# Substitutions in a nanobody against mitochondrial ribosome-recycling factor

The target is the mitochondrial ribosome-recycling factor from Rhabditida; the binder is a nanobody (VHH), numbered sequentially along the chain.

Target sequence: MCTPLFVGSSRLARYCLQARLPHYCFLASRIHSSVINSKVRRTEKIKKQSSSVLHSALVASEKNALVQGALKEMKEMEAVLCDELVKHFSLQVDLRIYEDLLVKLEKGGESKMSHLGRVSLKSPRMVMINFVDNPSAIKWAKLAIQKSHLNVTPQQEGAVLYIPVPRMTRERREQLAHDAKVKIFSDYKKALNDIYVRFDKSNQSSVKQDEMHQTRQVLLDVKHAMESRGMELIEKKRNELLTEVV

Starting binder sequence: QVQLVESGGGLVQAGGSLTLSCVASGRTFSFPYMGWFRQAPGKEREFVAAINLDDGSTNYADSVKGRFTISRDDAKNTVYLQMNSLKPEETAVYYCAAKYFSIDYFGRDDFNYWGQGTQVTVSS

The predicted pose of the binder on its target:
């Protein structure tokens, strides 16, 4: 449920809408969950008041083309953040990593794994690639998996490869949680700031100084609110990575 | 919109050299990674090289290590690919690409923006 945040990007919208229900708890839903009371941590500060101000400012700016354009692009960036968190920061096995793996065939030919065999989940931690229709590709597919940085060992049984995916170690989960907070959030903030700067540059050509200053303030409030939304998404993902069965 | 514009493609003899350029412009420029992919006729688009714009580190496909060099000019918002000792099988359309996030995954789907491509033809 992370996609209703932007208009018209069919590729991102389709990806988020498809079978991604297991990660339904993205905070993009405005139907607030009381389990998110853990806001107490890192970046809370004064930003809660900014969220309230954002709502009021957006209602007042509903017809402001610069604000609406900036909001659209920032929502697109939020969708990219959501996709990154699902793709590389999930405890679930992502079949796309296997489907999109390039396999070097004999004589230097290359093809995607999905074109050579049918990739599916046998179980939550077991990937299955069926080569019944293309058994000559199995050797090369096995080599491609072994040479990848996936750190998995394919096991062949007839025309099928089984790939047990190890449960993620505590150390690996901690590393991902750190990277989400440090690397991914920093990259996200830079992207939002670039959007703000570009729309404010267009705003500076306005002839009415009062309207220019009002628009700038709304653009800044929107940027800060989108930063806070991104941190909430990241904190939720970090909690998923760090939560252990007790 | 973000625009990535490649230039510098063309015809070159085997063993020759060519420098590709990619200029980034448009709505965002704070990419942590920019890089190059190529697509030969009848083949899948494949990774060639990338440079981390935050720390300058580089990554290369094994097939081009030692012959290709990726570099940047921050003042011109430009990334270069110096291609030396070119082989006929390196004939392809070369695409500039950029990604928002600094995670070291260089699959085609990990890059968010793409240029239109520039043709490189290596004749024997």

The binding effects reported here are plausible, but they are predictions only: structures and outcomes alike are computed, not measured.

## Step 1: D54→M/Y105→G/D110→N

The first step changes one CDR2 and two CDR3 residues of the starting design, and the modelled interaction gets much weaker. In the parent, binder D54 forms a salt bridge with target K190, though target D187 lies close by with the same charge. Y105 packs on target H88, and D110 pairs with K87 and hydrogen-bonds to H88. The variant's placement is too uncertain for its new contacts to be read. Two acidic side chains facing lysines are neutralised at once, which probably costs charge pairing. The starting design remains the parent.

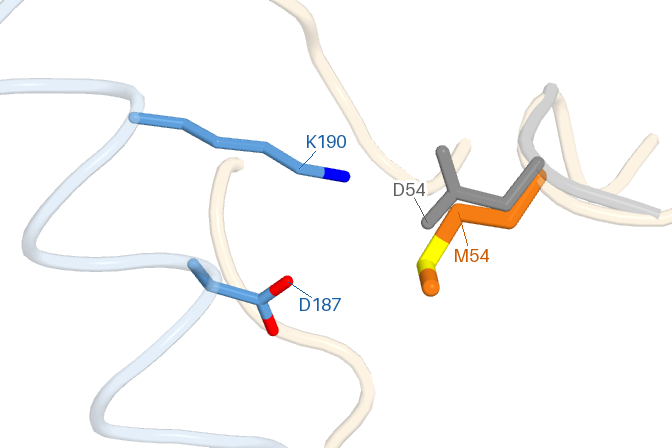
Close-up of D54→M near target residues D187 and K190, with the old side chain gray, the new one orange, the target blue, and the variant laid onto the earlier design's pose. These views use one predicted model apiece and draw its polar contacts as dashes; the text counts only contacts that most of the models share.

## Step 2: R27→K/Y100→Q/F101→K

Here one CDR1 and two CDR3 residues change, and the modelled interaction again becomes much weaker. R27 of the parent forms a salt bridge with target E73 and packs on R198. Y100 lies against M77 and A191, while F101 touches M77, V80, L81, E84, I184, D187 and Y188. No reliable new contacts can be read for the variant. A likely problem is F101→K, which offers a charged side chain to a patch rich in nonpolar residues. The parent is unchanged.

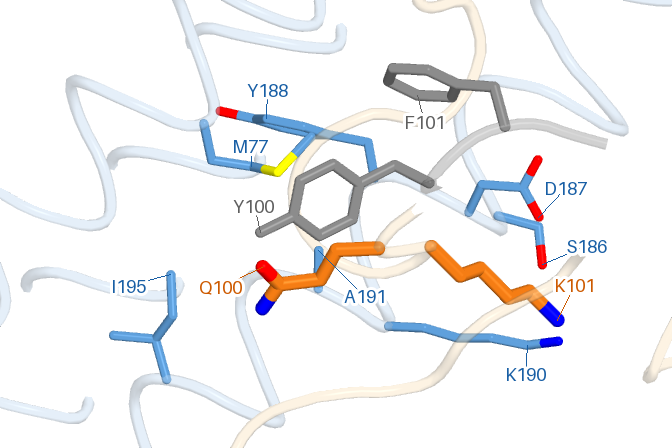
Close-up of F101→K and Y100→Q with target residues M77, S186, D187, Y188, K190, A191 and I195, the variant laid onto the earlier design's pose.

## Step 3: P32→A/S102→A/Y105→R

This step trims two side chains and puts a positive charge at position 105; the modelled interaction gets weaker, by a plain rather than a large margin. P32, in CDR1, only grazes target D187 in the parent. S102 holds D187 through hydrogen bonds from both its backbone and its side chain, and Y105 packs on H88. The model gives no trustworthy placement after the change. Alanine cannot replace the serine side chain's hydrogen bond, a probable loss, but the three effects cannot be separated. The parent stays in place.

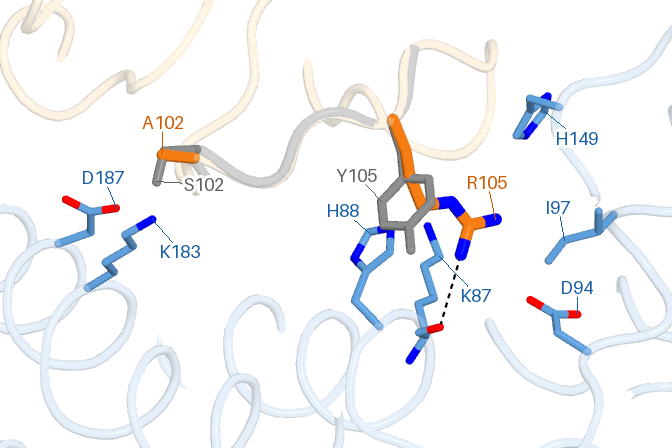
Close-up of Y105→R and S102→A with target residues K87, H88, D94, I97, H149, K183 and D187.

## Step 4: R27→Y/Y105→L/D109→N

With these three substitutions the modelled interaction gets weaker, and this time the contacts can be compared. Y27 still packs on target E73 and R198, and its backbone hydrogen-bonds to R198, but the salt bridge from R27 to E73 is gone. L105 makes only slight contact with H88, where Y105 packed properly. N109 has little hold on K87, which the backbone of D109 hydrogen-bonds in the parent. Nearby, D110 also loses its salt bridge with K87, while P32 gains packing on D187. The lost charge pairs plausibly outweigh that gain. The parent is kept.

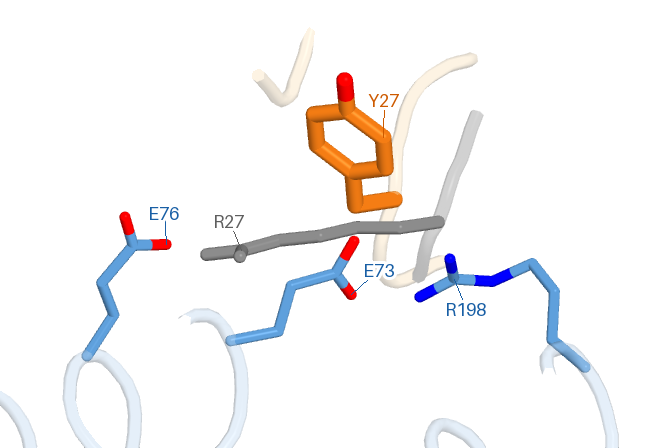
Close-up of R27→Y with target residues E73, E76 and R198.

## Step 5: G26→Y/S30→L/Y105→L

Two bulkier residues enter CDR1 and leucine returns at position 105; the modelled interaction gets much weaker. G26 has no steady target contact in the parent, so the more telling change may be at S30, whose backbone and side chain both hydrogen-bond to target D194. Leucine's nonpolar side chain cannot make such a bond. Y105 again gives up its aromatic ring beside H88. The variant's own contacts are too uncertain to describe, and the parent is not replaced.

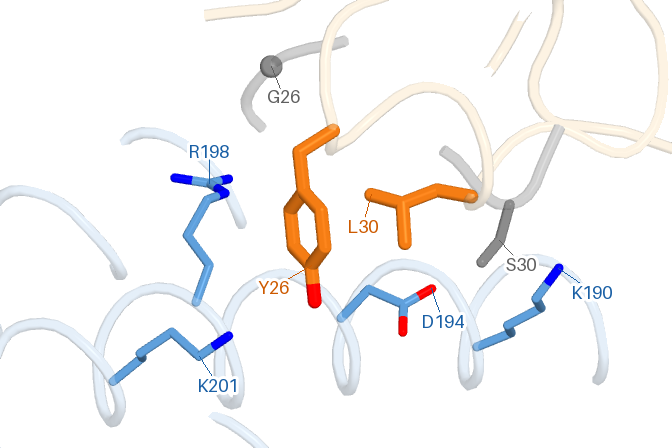
Close-up of S30→L and G26→Y with target residues K190, D194, R198 and K201.

## Step 6: S30→Y/Y100→W/F101→L

Large aromatic residues go in at positions 30 and 100 while position 101 loses its ring, and the modelled interaction is much weaker for it. In the parent, S30 bonds to target D194, Y100 packs on M77 and A191, and F101 covers the broad patch from M77 to Y188. The new arrangement is not placed with confidence. Exchanging small S30 for bulky tyrosine may crowd the D194 contact, though nothing here isolates that effect. The next step starts from the same parent.

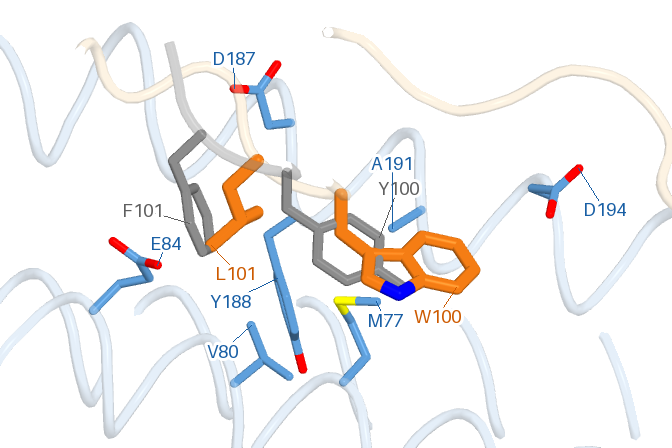
Close-up of F101→L and Y100→W with target residues M77, V80, E84, D187, Y188, A191 and D194.

## Step 7: F29→G/I103→T/N112→Q

This combination makes the modelled interaction stronger, so all three substitutions are carried forward in a new parent. Position 29, in CDR1, grazes target D194 before and after. In CDR3, I103 packs on F89 and I184; T103 keeps F89, gives up I184 and gains a hydrogen bond to E84. N112 only brushes V80, whereas Q112 packs on it. One drawback appears: D110 now sits near E84, which carries the same charge. Threonine's polar group probably suits acidic E84 better than isoleucine does, but the gain belongs to the set.

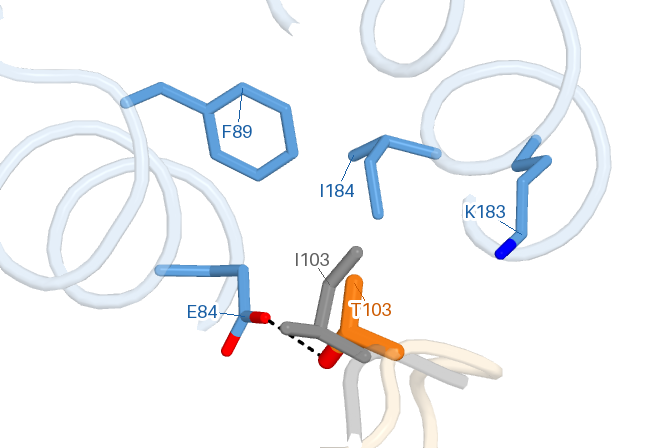
Close-up of I103→T with target residues E84, F89, K183 and I184.

## Step 8: T28→N/T103→R/Q112→V

Tested on the new parent, this set leaves the modelled interaction much weaker. N28 picks up faint contacts with target D194, V197 and R198, where T28 had nothing steady. V112 still packs on V80. The clear loss is at position 103: T103 bonds to E84 and packs on F89, while R103 keeps no steady contact. Opposite charge alone evidently does not secure a pairing with E84 in this model, and arginine's length may be part of the trouble. The parent from step 7 stands.

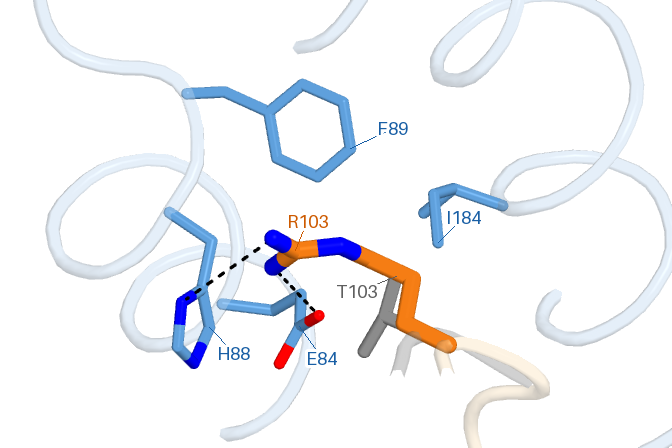
Close-up of T103→R with target residues E84, H88, F89 and I184.

## Step 9: D54→H/F101→R/D110→F

One charge is placed in the nonpolar patch and two acids are removed; the modelled interaction gets much weaker. D54 pairs with target K190 in the parent, F101 packs on V80, L81, E84, I184, D187 and Y188, and D110 pairs with K87 and bonds to H88. The replacements have no dependable placement. Arginine at 101, like lysine before it, is probably a poor match for nonpolar V80, L81 and I184. The parent does not change.

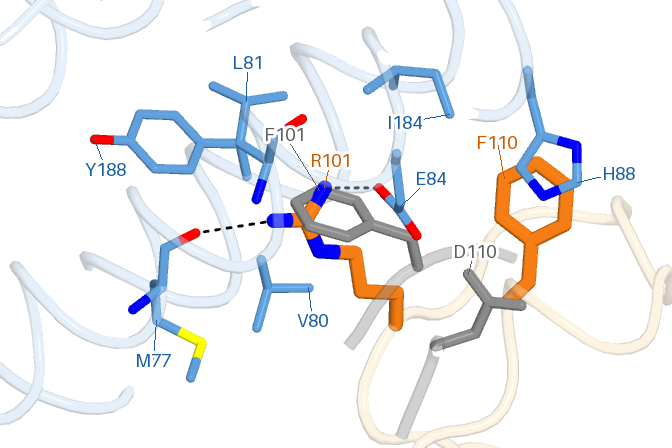
Close-up of F101→R and D110→F with target residues M77, V80, L81, E84, H88, I184 and Y188.

## Step 10: S30→G/F101→L/Y105→L

These three reductions in side-chain size or polarity make the modelled interaction weaker, though not drastically. G30 loses all steady contact with target D194. L101 reaches only L81 and E84, a much smaller footprint than F101's. L105 still packs on H88 but loses the hydrogen bond Y105 makes to R172. The whole binder shifts: R27 now pairs with D194 and Y100 bonds to the backbone of M77, while D54 loses K190, D109 loses K87 and framework residue E44 loses K112. The smaller side chain at 101 likely contributes by covering less of the patch. The parent holds.

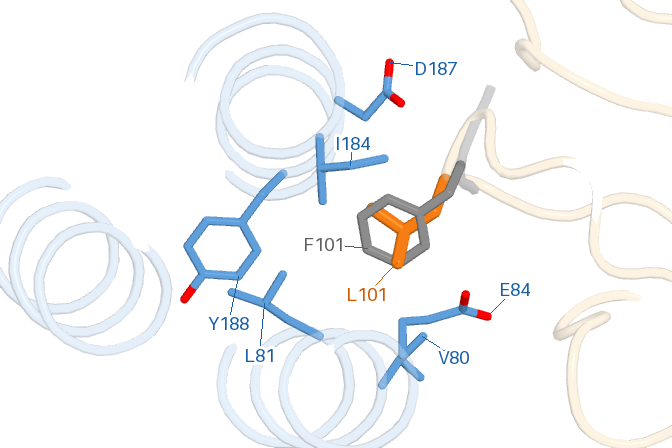
Close-up of F101→L with target residues V80, L81, E84, I184, D187 and Y188.

## Step 11: T28→V/Y100→G/D110→P

This set makes the modelled interaction much weaker. T28 has no steady contact to lose, but Y100 packs on target M77 and A191, and D110 forms the salt bridge with K87 and a hydrogen bond to H88. Glycine has no side chain to pack, and proline carries no charge to pair with lysine, so both losses probably matter. The variant's actual contacts remain unclear. The step 7 design is still the parent.

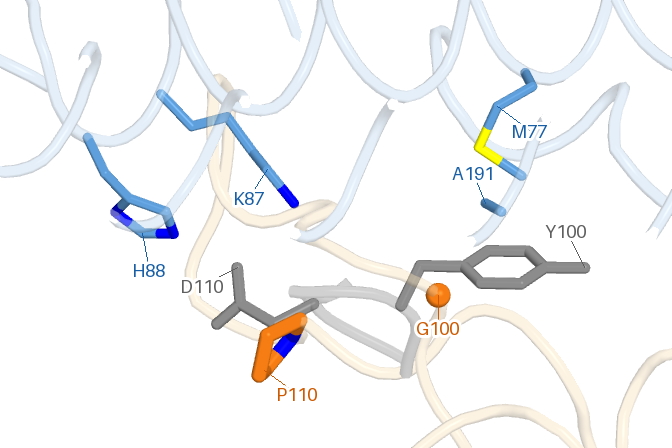
Close-up of D110→P and Y100→G with target residues M77, K87, H88 and A191, the variant laid onto the earlier design's pose.

## Step 12: D54→W/F101→Y/Y105→R

Here the modelled interaction gets much weaker, although F101→Y is a mild change that keeps the ring. D54 gives up the charge that pairs with target K190, and Y105 gives up its packing on H88 and its hydrogen bond to R172. Arginine at 105 would bring a positive charge towards positively charged R172, a plausible source of repulsion. With no confident placement, the contacts cannot settle which substitution does the harm. Nothing is carried forward.

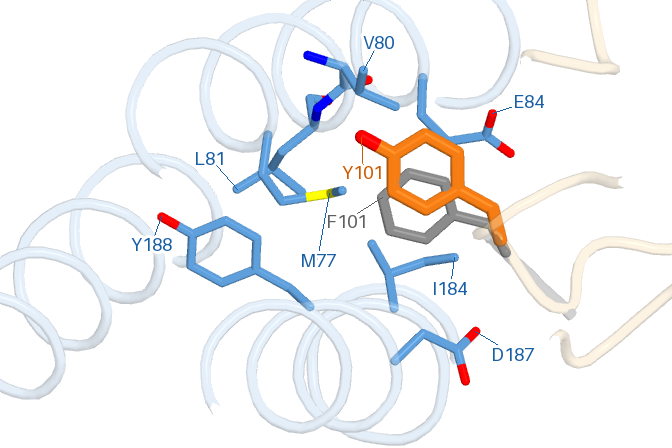
Close-up of F101→Y with target residues M77, V80, L81, E84, I184, D187 and Y188, the variant laid onto the earlier design's pose.

## Step 13: P32→A/Y105→F/G107→S

The modelled interaction gets stronger, and this set becomes part of the new parent. The contacts do not readily explain why. A32 loses P32's slight touch on target D187, and position 107 has no steady contact either way. F105 keeps its packing on H88 but, lacking tyrosine's hydroxyl, loses the hydrogen bond to R172. S30 gains packing on A191 and loses a hydrogen bond to D194. The ring at 105 is evidently compatible with the improvement; the hydroxyl seems dispensable in this combination.

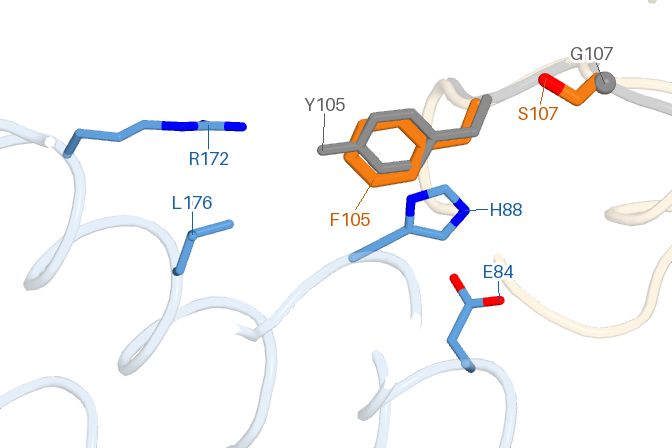
Close-up of Y105→F and G107→S with target residues E84, H88, R172 and L176.

## Step 14: F101→N/T103→I/F105→Y

Set against the new parent, this variant's modelled interaction is much weaker. N101 touches only target I184 and D187, a fraction of F101's contacts. I103 packs on F89, D179, K183 and I184 but loses the bond to E84. Y105 keeps H88 and regains the hydrogen bond to R172, and Y100 adds packing on V80 and D187. These gains do not rescue the design, perhaps because small, polar asparagine fills the nonpolar patch poorly. The step 13 design remains the parent.

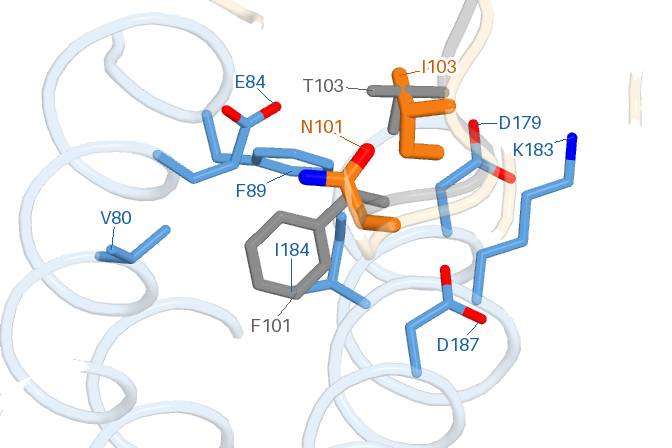
Close-up of F101→N and T103→I with target residues V80, E84, F89, D179, K183, I184 and D187.

## Step 15: R27→D/F101→Y/Q112→H

This set also gives a much weaker modelled interaction. D27 reverses the charge: the salt bridge with target E73 disappears and one with R198 forms, but D194 now lies nearby with like charge. Y101 keeps most of F101's packing, loses M77 and gains a hydrogen bond to the backbone of L81. H112 still packs on V80. Since much of the CDR3 contact survives, the charge reversal is a reasonable suspect, though not a proven one. The parent is retained.

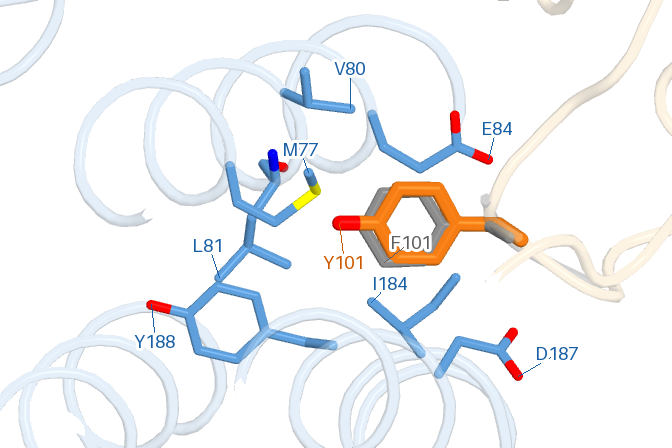
Close-up of F101→Y with target residues M77, V80, L81, E84, I184, D187 and Y188.

## Step 16: A32→P/T103→I/F105→Y

Three positions revert to their starting residues, and the modelled interaction gets much weaker. P32 regains only a faint touch on target D187. I103 packs on F89 and I184 but loses the hydrogen bond to E84, and Y105 packs on H88 much as F105 does. S30 also loses its packing on A191. The missing polar contact with E84 is the likeliest visible cost, although the reversions are not tested singly. The parent is unchanged.

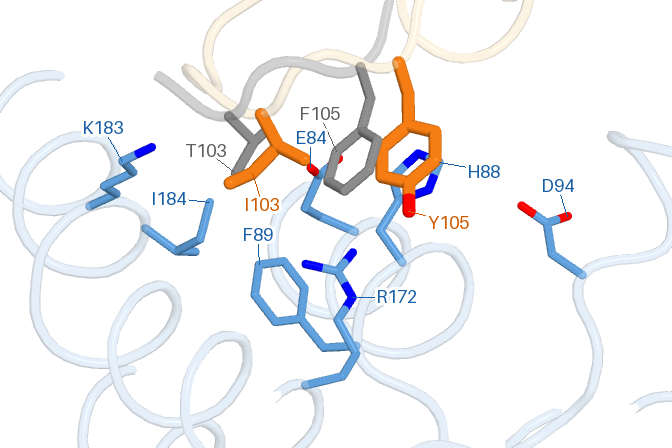
Close-up of T103→I and F105→Y with target residues E84, H88, F89, D94, R172, K183 and I184.

## The final design

The step 13 design is the best overall. It differs from the start by F29→G/P32→A/I103→T/Y105→F/G107→S/N112→Q, and its modelled interaction is much stronger than the starting design's. Confidence in its predicted interface is moderate.

Final binder sequence: QVQLVESGGGLVQAGGSLTLSCVASGRTGSFAYMGWFRQAPGKEREFVAAINLDDGSTNYADSVKGRFTISRDDAKNTVYLQMNSLKPEETAVYYCAAKYFSTDFFSRDDFQYWGQGTQVTVSS

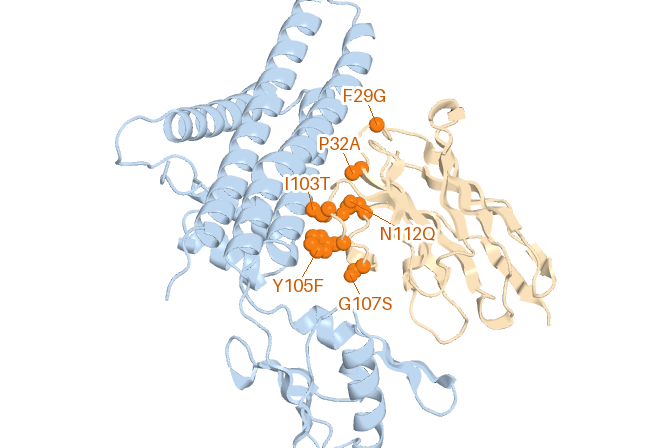
The whole final complex, with the target pale blue, the binder pale orange, and the side chains that differ from the start shown as orange spheres.

## What this target wants from a binder

The predictions favor a CDR3 centred on F101, whose ring covers target M77, V80, L81 and I184 and reaches E84, D187 and Y188. Lysine, arginine, asparagine, leucine and even tyrosine there all appear in weaker variants, always alongside other changes. Beside it, Y100 on M77 and A191 is best left alone: glutamine, tryptophan and glycine each feature in much weaker sets.

At 103, a small polar side chain is favored. Threonine bonds to E84 and packs on F89; arginine loses both contacts, and isoleucine loses the bond. At 105, an aromatic ring against H88 looks useful, with phenylalanine in the best design, while sets with glycine, leucine or arginine fare worse. Glutamine at 112 packs on V80, but valine and histidine do too in weaker sets, so that contact alone is not enough.

Charge should match the target's. An acid at 110 faces K87, despite nearby E84, and every set replacing it is much weaker. In CDR1, R27 pairs with E73, and lysine, tyrosine and aspartate there all accompany losses. S30, beside D194 and A191, is best kept small and polar. S102 bonds to D187, though its side chain is tested only once, in company. D54 is less certain: replacing it always accompanies a large loss, yet its pairing with K190 is not among the final model's contacts.

The main things to avoid are charge in the nonpolar patch, loss of the acid facing K87, and loss of the ring beside H88. Because every step changes three residues together, these remain preferences of the predictions, not isolated effects.